# Side-chain swaps in a minibinder against GldH

The target was the gliding motility lipoprotein GldH from Bacteroidota.

Target sequence: MRRVVLLFLIIASLAACDRNRIFESYEEIHKDGWGKDTVLVFNFDIQDTVQAHNLYINLRNKGNYPYSNIWLFLSVDSPDGTSLPDTVEFTLADNAGKWLGSGLGDLFDNQFIYRSNVYFPQRGTYQFNMQHGMRNEMLEGIRDVGIRVEKRK

Starting minibinder: EKLYFLGDSNKYALVYDPETGIFYLYKKDPDSDDDTDPENLIYSSKDYKEAFKFFREYIRENQ

Predicted structure:
């Protein structure tokens, strides 16, 4: 009985960690690059309008990425069709050109805090739209881009 | 006197001033603590859609 209860508590603890994730997904960038007019779209559902959330942007760059930074043009579409734009810049390499992302080989994993302690005031499906803001028509060196939405503890 | 920062980075600040009703785009001076120095003003508009459009075009053209 005590061993079964202990095992259940361990399993429940692991499930509680998984419960904070509302959404996490990645879009793989085409081998020819990320077109400047190519909008990546992420749809996620919110049911609890009084729960605080954290939003992250995940990005994996290759060593051939030609810049130390990336501009991202964002928008969040609410269930009622209201769209809120945003524009952000993230640093991928330090002043010496060393990649800040973690990983092995030629792939560098970055997780950026985009928003912390935010509320979604409407119940339903939100759409997160993402487009690169670099000058290139086709931006090479990004393997994939994603978002993560989680409940704030 | 409370400014609302709508887009902020190492290089630029897009702010809204509720007293004027105007959106201001500044280029940050790395030697200054004042992100809203009038000498660094790039653009202003009462229309936030126009301000965001200008900001995004400016970013792409000035990299």
């Amino acid at each position: 009985m005590r061993r079964v209860v202990l095992l259940f508590l361990i399993i429940a603890s692991l499930a509680a960690c998984d419960r904070n994730r509302i959404f996490e997904s990645y879009e793989e960038i085409h081998k020819d690059g990320w077109g400047k007019d190519t909008v990546l779209v992420f749809n996620f559902d919110i049911q609890d309008t009084v729960q605080a959330h954290n939003l992250y942007i995940n990005l994996r760059n290759k060593g051939n990425y030609p810049y130390s930074n990336i501009w991202l043009f964002l928008s969040v579409d609410s269930p009622d069709g209201t769209s809120l734009p945003d524009t952000v810049e993230f640093t991928l390499a330090d002043n010496a050109g060393k990649w800040l992302g973690s990983g092995l080989g030629d792939l560098f994993d970055n997780q950026f805090i985009y928003r912390s302690n935010v509320y979604f005031p409407q119940r339903g499906t939100y759409q997160f739209n993402m487009q690169h803001g670099m000058r290139n028509e086709m931006l090479e060196g990004i393997r994939d881009v994603g978002i993560r939405v989680e409940k704030r503890k | 006197e409370k400014l609302y920062f709508l887009g902020d980075s190492n290089k630029y600040a897009l702010v809204y001033d509720p007293e004027t009703g105007i959106f201001y785009l500044y280029k940050k001076d790395p030697d200054s603590d004042d992100d809203t120095d009038p000498e660094n003003l790039i653009y202003s508009s009462k229309d936030y859609k126009e301000a965001f459009k200008f900001f995004r075009e400016y970013i792409r053209e000035n990299q």

All structures and binding effects described here were computed, not measured.

## p.Phe55Tyr and p.Arg60Ser

Both swaps lay in the binder's helix. Phe55 had rested on target Thr87, while Arg60 had touched target Lys36, Phe73 and Gly133 and hydrogen-bonded to the backbone of Lys36 and His132. The pair was predicted to worsen binding greatly. The mutant could not be placed reliably on the target, so no contacts explained the loss. The starting design remained the template, the best design so far and the base for further swaps.

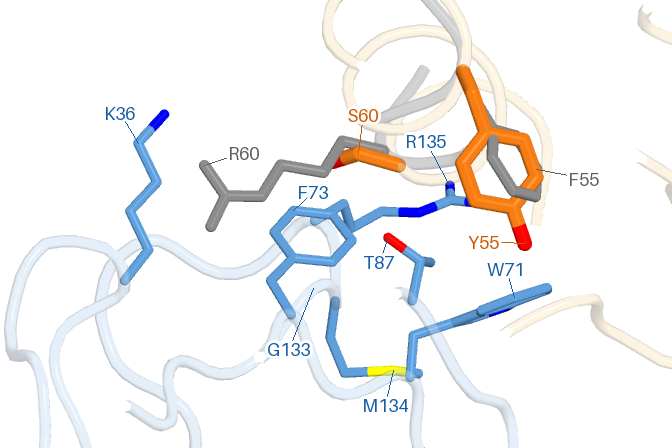
Overlay of p.Arg60Ser and p.Phe55Tyr on the earlier pose, with old side chains gray, new ones orange and target residues, including Lys36, Phe73 and Thr87, blue. Dashes in these pictures mark polar contacts in a single prediction; the discussion ignores those that don't recur across predictions.

## p.Lys11Arg and p.Phe52Gln

Lys11, in a binder loop, had formed a salt bridge with target Glu89, and Phe52, in the helix, had lain against target Pro85 and Asp86. For this mutant, the modelled interface bound far better, and it became the template.

Arg11 kept the salt bridge, while Gln52 kept both contacts and added a hydrogen bond to target Thr87. Binder Ser9, Tyr48 and Lys49 gained hydrogen bonds to target Glu89, the Pro85 backbone and the Ser83 backbone, respectively. A polar side chain may have suited this target strand better than a phenyl ring, although neither swap was tested alone.

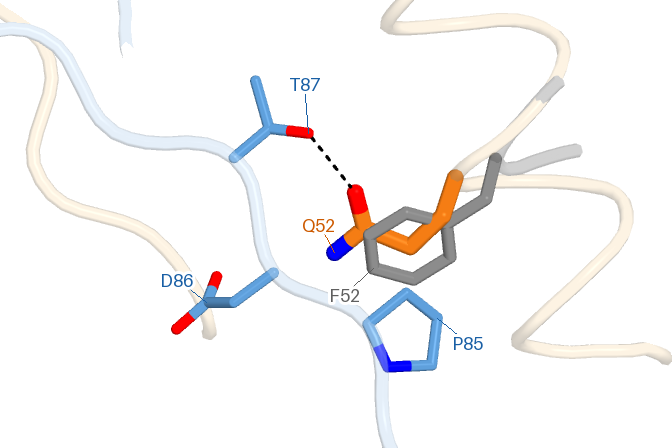
The p.Phe52Gln swap beside target Pro85, Asp86 and Thr87.

## p.Lys49Glu and p.Phe55Trp

In the binder's helix, Lys49 had bonded to the backbone of target Ser83 and touched Pro85, and Phe55 had contacted target Trp71 and Thr87. In this mutant, the predicted interaction was much weakened.

Glu49 made no lasting contact, while Trp55 hydrogen-bonded to target Thr87 but left Trp71. Binder Arg56 and Arg60 gained contacts, but Ser9 and Tyr48 lost their hydrogen bonds. The charge reversal, the larger ring or both may have shifted the helix.

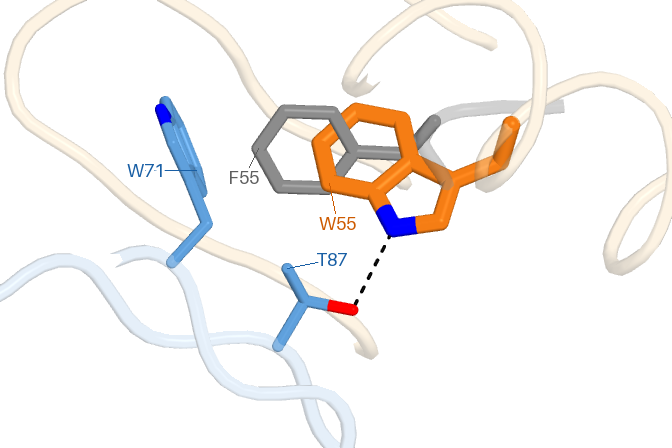
The p.Phe55Trp swap beside target Trp71 and Thr87.

## p.Tyr48Val and p.Arg56Glu

Binder Tyr48 had leaned on target Pro85 and bonded to its backbone. Further along the helix, Arg56 had lain against target Phe73 and hydrogen-bonded to Thr87 and the backbone of Leu74 and Asp86. With these swaps in place, the target was predicted to be engaged far worse than by the template.

No dependable binding arrangement emerged. Glutamate cannot donate hydrogen bonds to backbone carbonyls as arginine does, and valine lacks tyrosine's reach and hydroxyl, so either could have contributed.

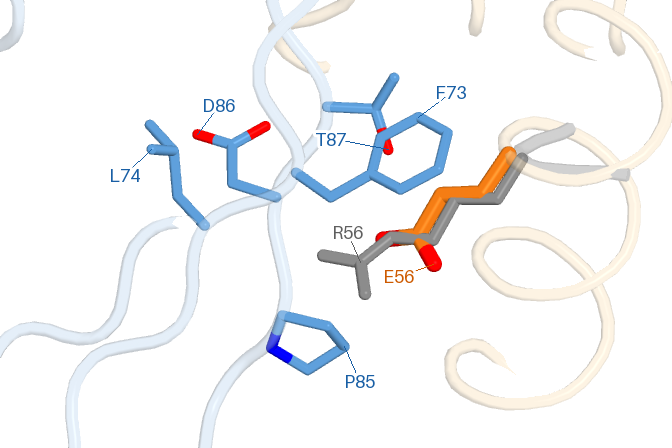
Overlay of p.Arg56Glu on the earlier pose, with target Phe73, Leu74, Asp86 and Thr87.

## p.Arg56Ile and p.Arg60Thr

Binder Arg56 had linked the target strands bearing Leu74 and Asp86, and binder Arg60 had reached target Lys36, Phe73 and His132. The expected effect of replacing both was much weaker binding. The mutant's position on the target was uncertain. Short, β-branched side chains probably could not reach the same backbone groups, and they also tend to suit helices poorly.

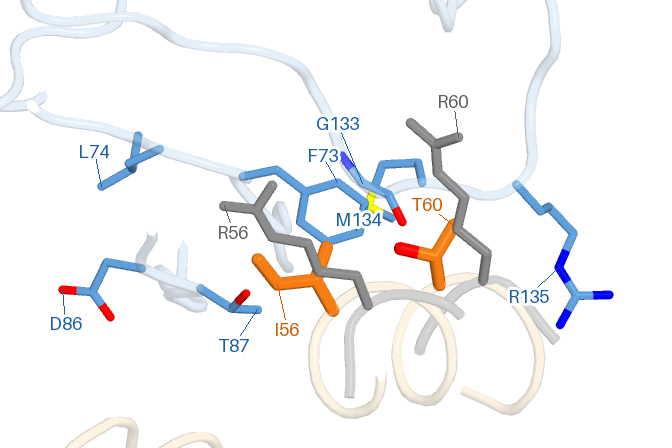
Overlay of p.Arg60Thr and p.Arg56Ile on the earlier pose, with target Phe73, Asp86, Thr87 and Gly133.

## p.Arg11Lys and p.Arg56Lys

Binder Arg11 had paired with target Glu89, and binder Arg56 had bonded to target Leu74, Asp86 and Thr87. The double-lysine mutant lost much of its predicted affinity and gave no trustworthy complex.

Lys11 had already formed the salt bridge in the starting design, which made position 56 the likelier cause. Positive charge alone seemed insufficient there, perhaps because arginine's flat guanidinium group can bridge acceptors that lysine's single amine cannot.

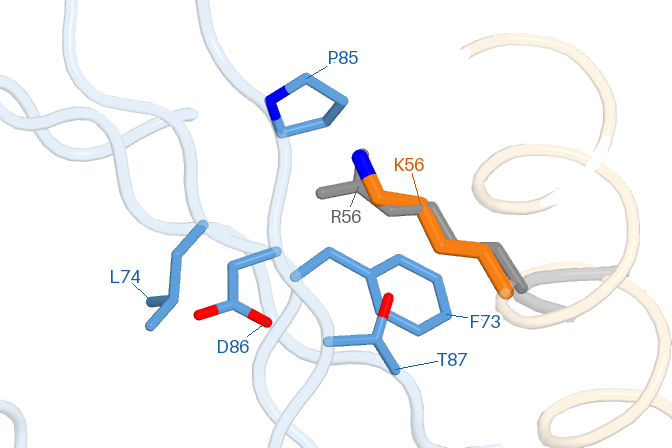
Overlay of p.Arg56Lys on the earlier pose, with target Phe73, Leu74, Asp86 and Thr87.

## p.Tyr48Pro and p.Phe55Met

In the template's helix, Tyr48 had held target Pro85, and Phe55 had sat against target Trp71 and Thr87. Together, these swaps worsened computed binding sharply.

Pro48 had no stable partner, and Met55 touched only target Thr87. Binder Lys49 lost its contacts and Gln52 left target Asp86, although binder Arg11 reached target Trp71. This part of the helix probably loosened, as proline offers neither a hydroxyl nor a backbone amide hydrogen.

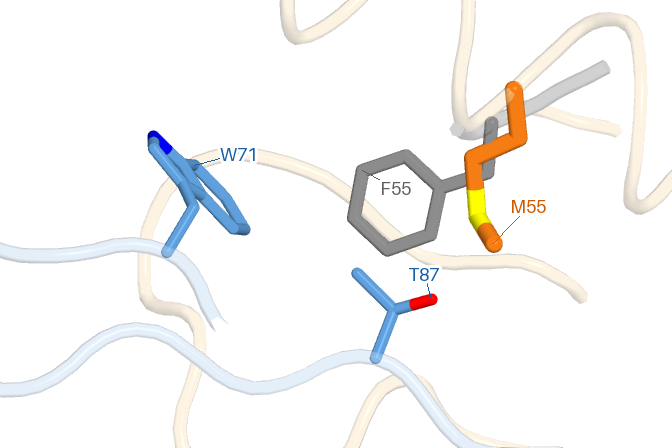
The p.Phe55Met swap beside target Trp71 and Thr87.

## p.Tyr48Arg and p.Gln52Met

Binder Tyr48 and Gln52, a helical turn apart, had both touched target Pro85 and had bonded to its backbone and to target Thr87, respectively. For this mutant, the interface was predicted to bind far worse. Its geometry could not be assigned with confidence. Methionine lacks glutamine's hydrogen-bonding amide, and arginine may have fitted the proline ring less well than tyrosine.

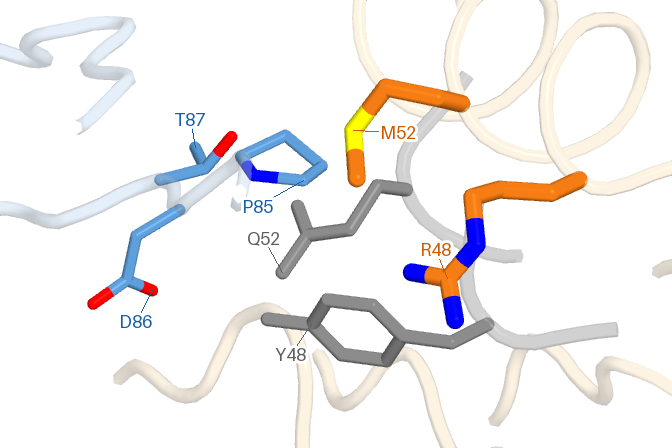
The p.Gln52Met and p.Tyr48Arg swaps beside target Pro85, Asp86 and Thr87.

## p.Ser9Leu and p.Gln63Tyr

Ser9, in a binder loop, had hydrogen-bonded to target Glu89. The binder's C-terminal Gln63 had bonded to the backbone of target Gly133 and Arg135 and touched Met134 and Arg135. In this mutant, the modelled interaction was greatly weakened.

Both new side chains settled against target Trp71 instead. Added hydrophobic contact apparently did not make up for the lost polar bonds.

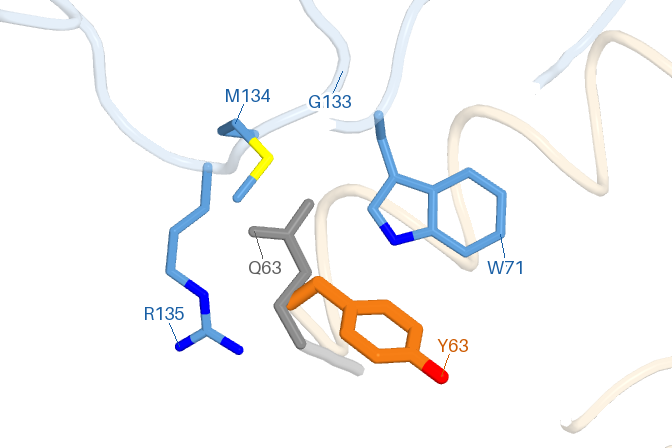
The p.Gln63Tyr swap with target Trp71, Gly133, Met134 and Arg135.

## p.Tyr48Leu and p.Arg56Phe

Binder Tyr48 and Arg56 had rested on target Pro85 and Phe73, respectively, and both had bonded to the target's backbone. With leucine and phenylalanine in place, predicted engagement was far poorer than with the template. No reliable placement was found. Neither new side chain can hydrogen-bond, which suggested that hydrophobic bulk was not enough at one or both sites.

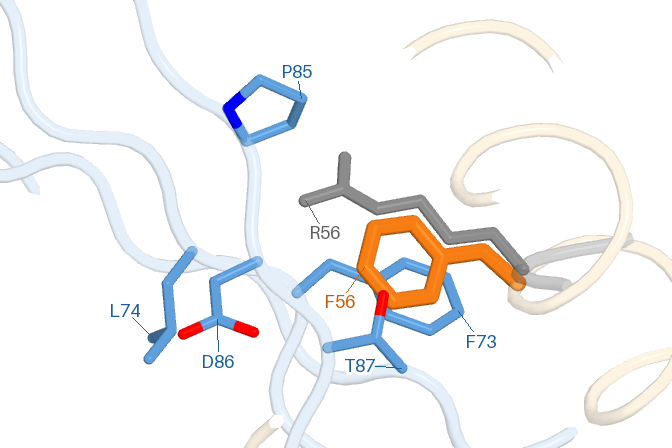
Overlay of p.Arg56Phe on the earlier pose, with target Phe73, Leu74, Asp86 and Thr87.

## p.Arg11His and p.Arg60Val

Binder Arg11 had formed the salt bridge to target Glu89. Binder Arg60 had bonded to the backbone of target Lys36 and His132, close to that lysine's positive charge. The computed effect was that binding became neither appreciably stronger nor weaker, and the template was kept.

His11 made no persistent contact. Val60 still touched target Phe73, and its backbone bonded to target Arg135. Neither arginine therefore seemed essential, and relief of the repulsion near target Lys36 may have offset the lost bonds.

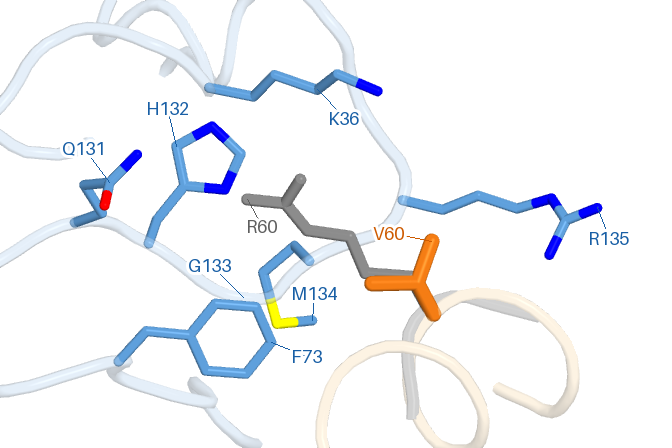
The p.Arg60Val swap with target Lys36, Phe73, His132 and Arg135.

## p.Lys49Leu and p.Arg56Trp

On the binder's helix, Lys49 had bonded to the backbone of target Ser83, and Arg56 to target Leu74, Asp86 and Thr87. This mutant lost a great deal of predicted affinity, and how it would sit on the target was unresolved. Tryptophan's rigid ring probably could not reproduce arginine's bonding, and the leucine side chain had no donor to offer.

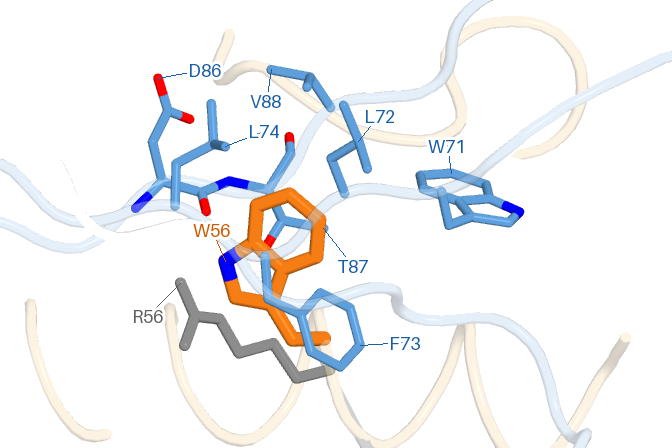
Overlay of p.Arg56Trp on the earlier pose, with target Trp71, Phe73, Leu74, Asp86 and Thr87.

## p.Asn10Gly and p.Ala51Val

Asn10, in a binder loop, had only grazed target Glu89, and Ala51, in the helix, had made no regular contact with the target. The pair was predicted to improve binding, and both swaps entered the template.

Neither new residue touched the target consistently, and binder Ser9 lost its bond to target Glu89, so the contacts did not explain the gain. Glycine may have eased the loop's conformation, or valine may have improved packing within the binder.

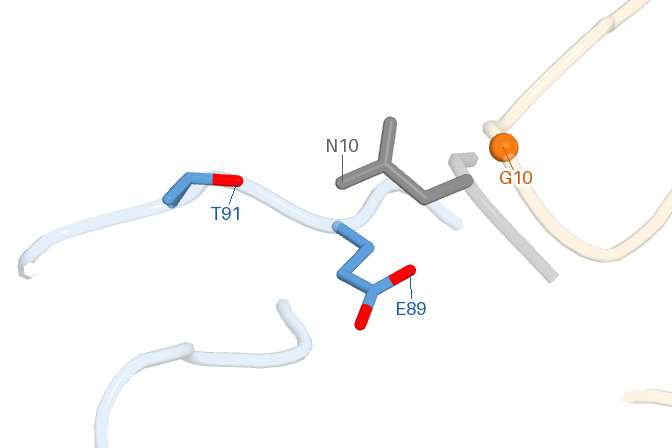
The p.Asn10Gly swap with target Glu89 and Thr91.

## p.Tyr48Phe and p.Phe55Lys

In the new template, Tyr48 had touched target Leu84 and Pro85 and bonded to the Pro85 backbone, while Phe55 had contacted target Trp71 and Thr87. For this mutant, the modelled interface bound far worse.

Phe48 stayed on target Pro85 without the hydrogen bond, and Lys55 kept target Thr87 but lost Trp71. The missing hydroxyl, the exchange of an aromatic ring for a charge, or both could have been responsible.

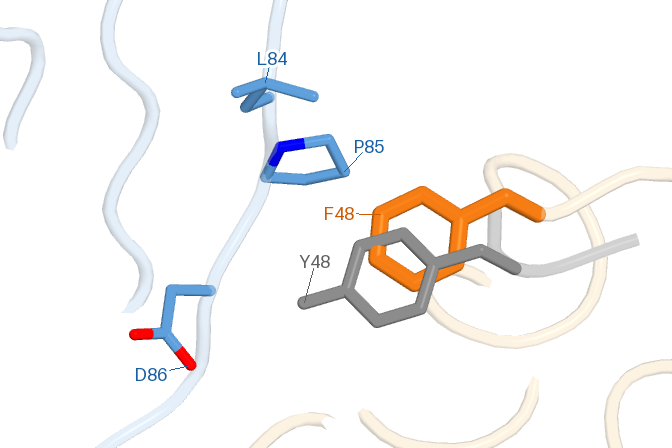
The p.Tyr48Phe swap beside target Leu84, Pro85 and Asp86.

## p.Asp8His and p.Tyr48Pro

Asp8, in a binder loop, had lacked a steady partner, whereas binder Tyr48 had engaged target Leu84 and Pro85. In this mutant, the predicted interaction was weakened.

His8 touched target Val88 and paired backbone to backbone with Glu89, and binder Ser9 regained its bond to that glutamate. Pro48, however, lost contact, and binder Lys49 lost its bond to target Ser83. The drop was smaller than for the earlier Pro48 mutant, perhaps because the loop compensated or because binder Phe55 was retained.

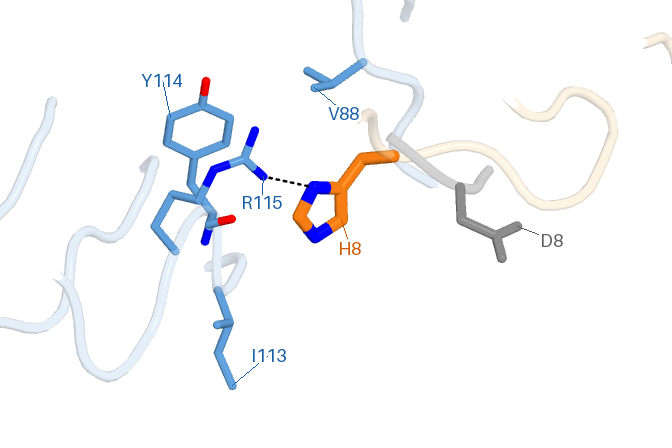
The p.Asp8His swap, with the old binder laid onto the new pose, near target Val88, Ile113, Tyr114 and Arg115.

## p.Arg11Tyr and p.Arg60Glu

Binder Arg11 had paired with target Glu89, and binder Arg60 had contacted target Lys36, Phe73 and His132. With these swaps in place, the target was expected to be engaged far worse than by the template.

No credible complex was available to show why. Histidine and valine had been tolerated here, so the incoming residues were likelier causes than the loss of the arginines. Glutamate, for instance, may have been poorly suited to nearby backbone carbonyls.

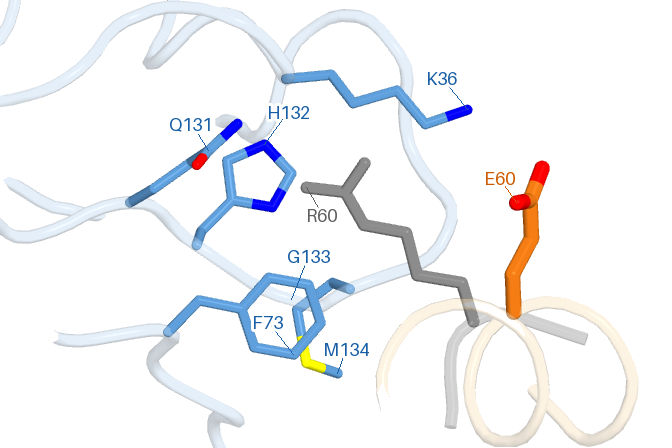
Overlay of p.Arg60Glu on the earlier pose, with target Lys36, Phe73, His132 and Gly133.

## p.Arg56Asn and p.Gln63Val

Binder Arg56 had bonded to target Thr87 and the backbone of Leu74 and Asp86. Binder Gln63 had bonded to the backbone of target Gly133 and touched Met134 and Arg135. The predicted effect was much weaker binding.

Asn56 kept target Phe73 and Thr87 but lost the backbone bonds, probably because it was too short. Val63 touched target Trp71 and bonded to Arg135 through its own backbone. Both sites had thus given up side-chain bonds to the target's backbone, a plausible source of the loss.

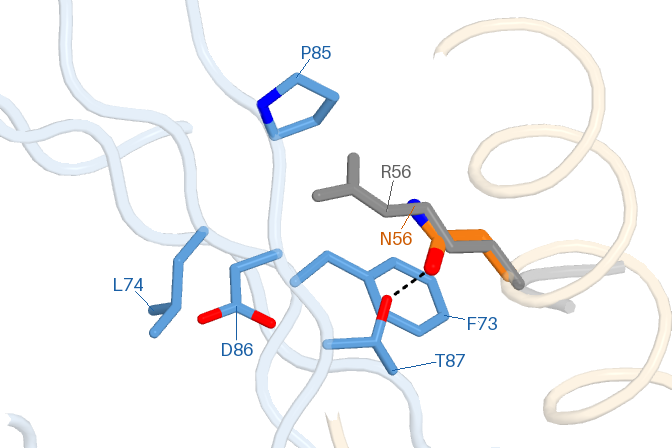
The p.Arg56Asn swap with target Phe73, Leu74, Asp86 and Thr87.

## p.Phe5Glu and p.Arg60Tyr

Phe5, in a binder loop, had made no sustained contact, while binder Arg60 had lain against target Lys36 and Phe73 and bonded to the backbone of Lys36 and His132. This mutant gained predicted affinity and became the template.

Glu5 only brushed target Val88 and Arg115, but binder Leu6 and Asp8 now paired with the backbone of target Glu89, and Asp8 touched target Phe90. Tyr60 lay against target Arg135 and bonded to it through its own backbone. The gain may have come from the loop's new pairing, the removal of a positive charge beside target Lys36, or both.

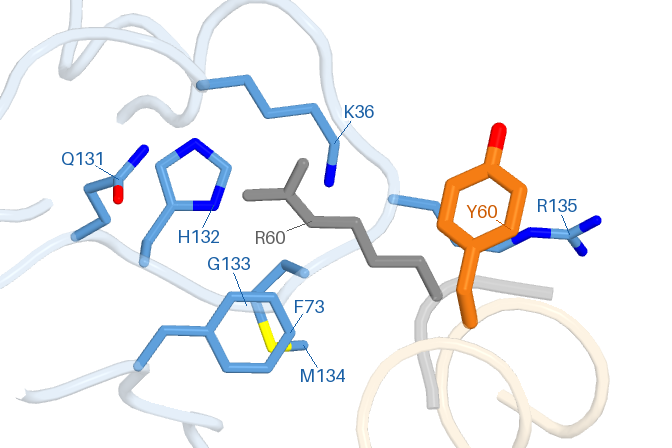
The p.Arg60Tyr swap with target Lys36, Phe73, His132 and Arg135.

## The resulting design and what GldH wants

The best design carried p.Phe5Glu, p.Asn10Gly, p.Lys11Arg, p.Ala51Val, p.Phe52Gln and p.Arg60Tyr. It was predicted to bind far better than the starting design, with a confidently modelled interface.

Final sequence: EKLYELGDSGRYALVYDPETGIFYLYKKDPDSDDDTDPENLIYSSKDYKEVQKFFREYIYENQ

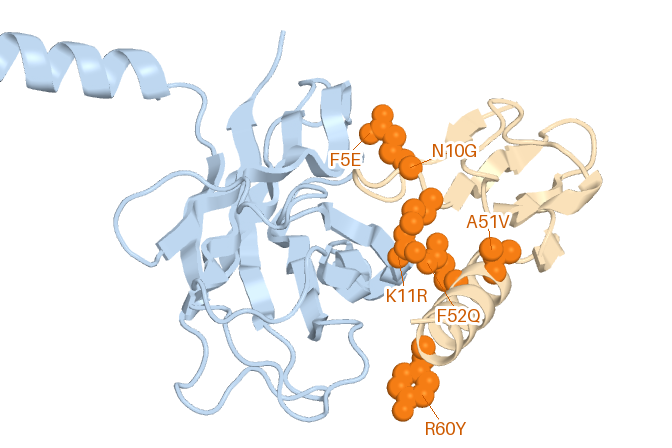
The whole final complex, with the target pale blue, the binder pale orange and side chains that differ from the start as orange spheres.

Because swaps always came in pairs, preferences at single positions were inferences. The predictions favored a helix that combined packing with hydrogen bonds to the target's backbone. Binder Arg56 was the clearest case: it bridged target Leu74, Asp86 and Thr87, and every mutant lacking it fared far worse, even with lysine. Also favored in the binder were Tyr48, with its ring and hydroxyl at target Pro85; Lys49, a donor for target Ser83; the amides of Gln52 and Gln63, at target Thr87 and the Gly133–Arg135 loop; and Phe55, an uncharged ring against target Trp71. Binder Tyr12 and Ile59 also covered that tryptophan but were never varied.

In the binder's loop, the predictions favored backbone pairing with target Glu89, while the salt bridge from position 11 appeared dispensable. Binder position 60 accepted tyrosine or valine, whereas mutants with serine, threonine or glutamate there did badly. The predictions argued against replacing binder Tyr48, Phe55 or Arg56, and against trading the hydrogen bonds at positions 49, 52 and 63 for hydrophobic bulk.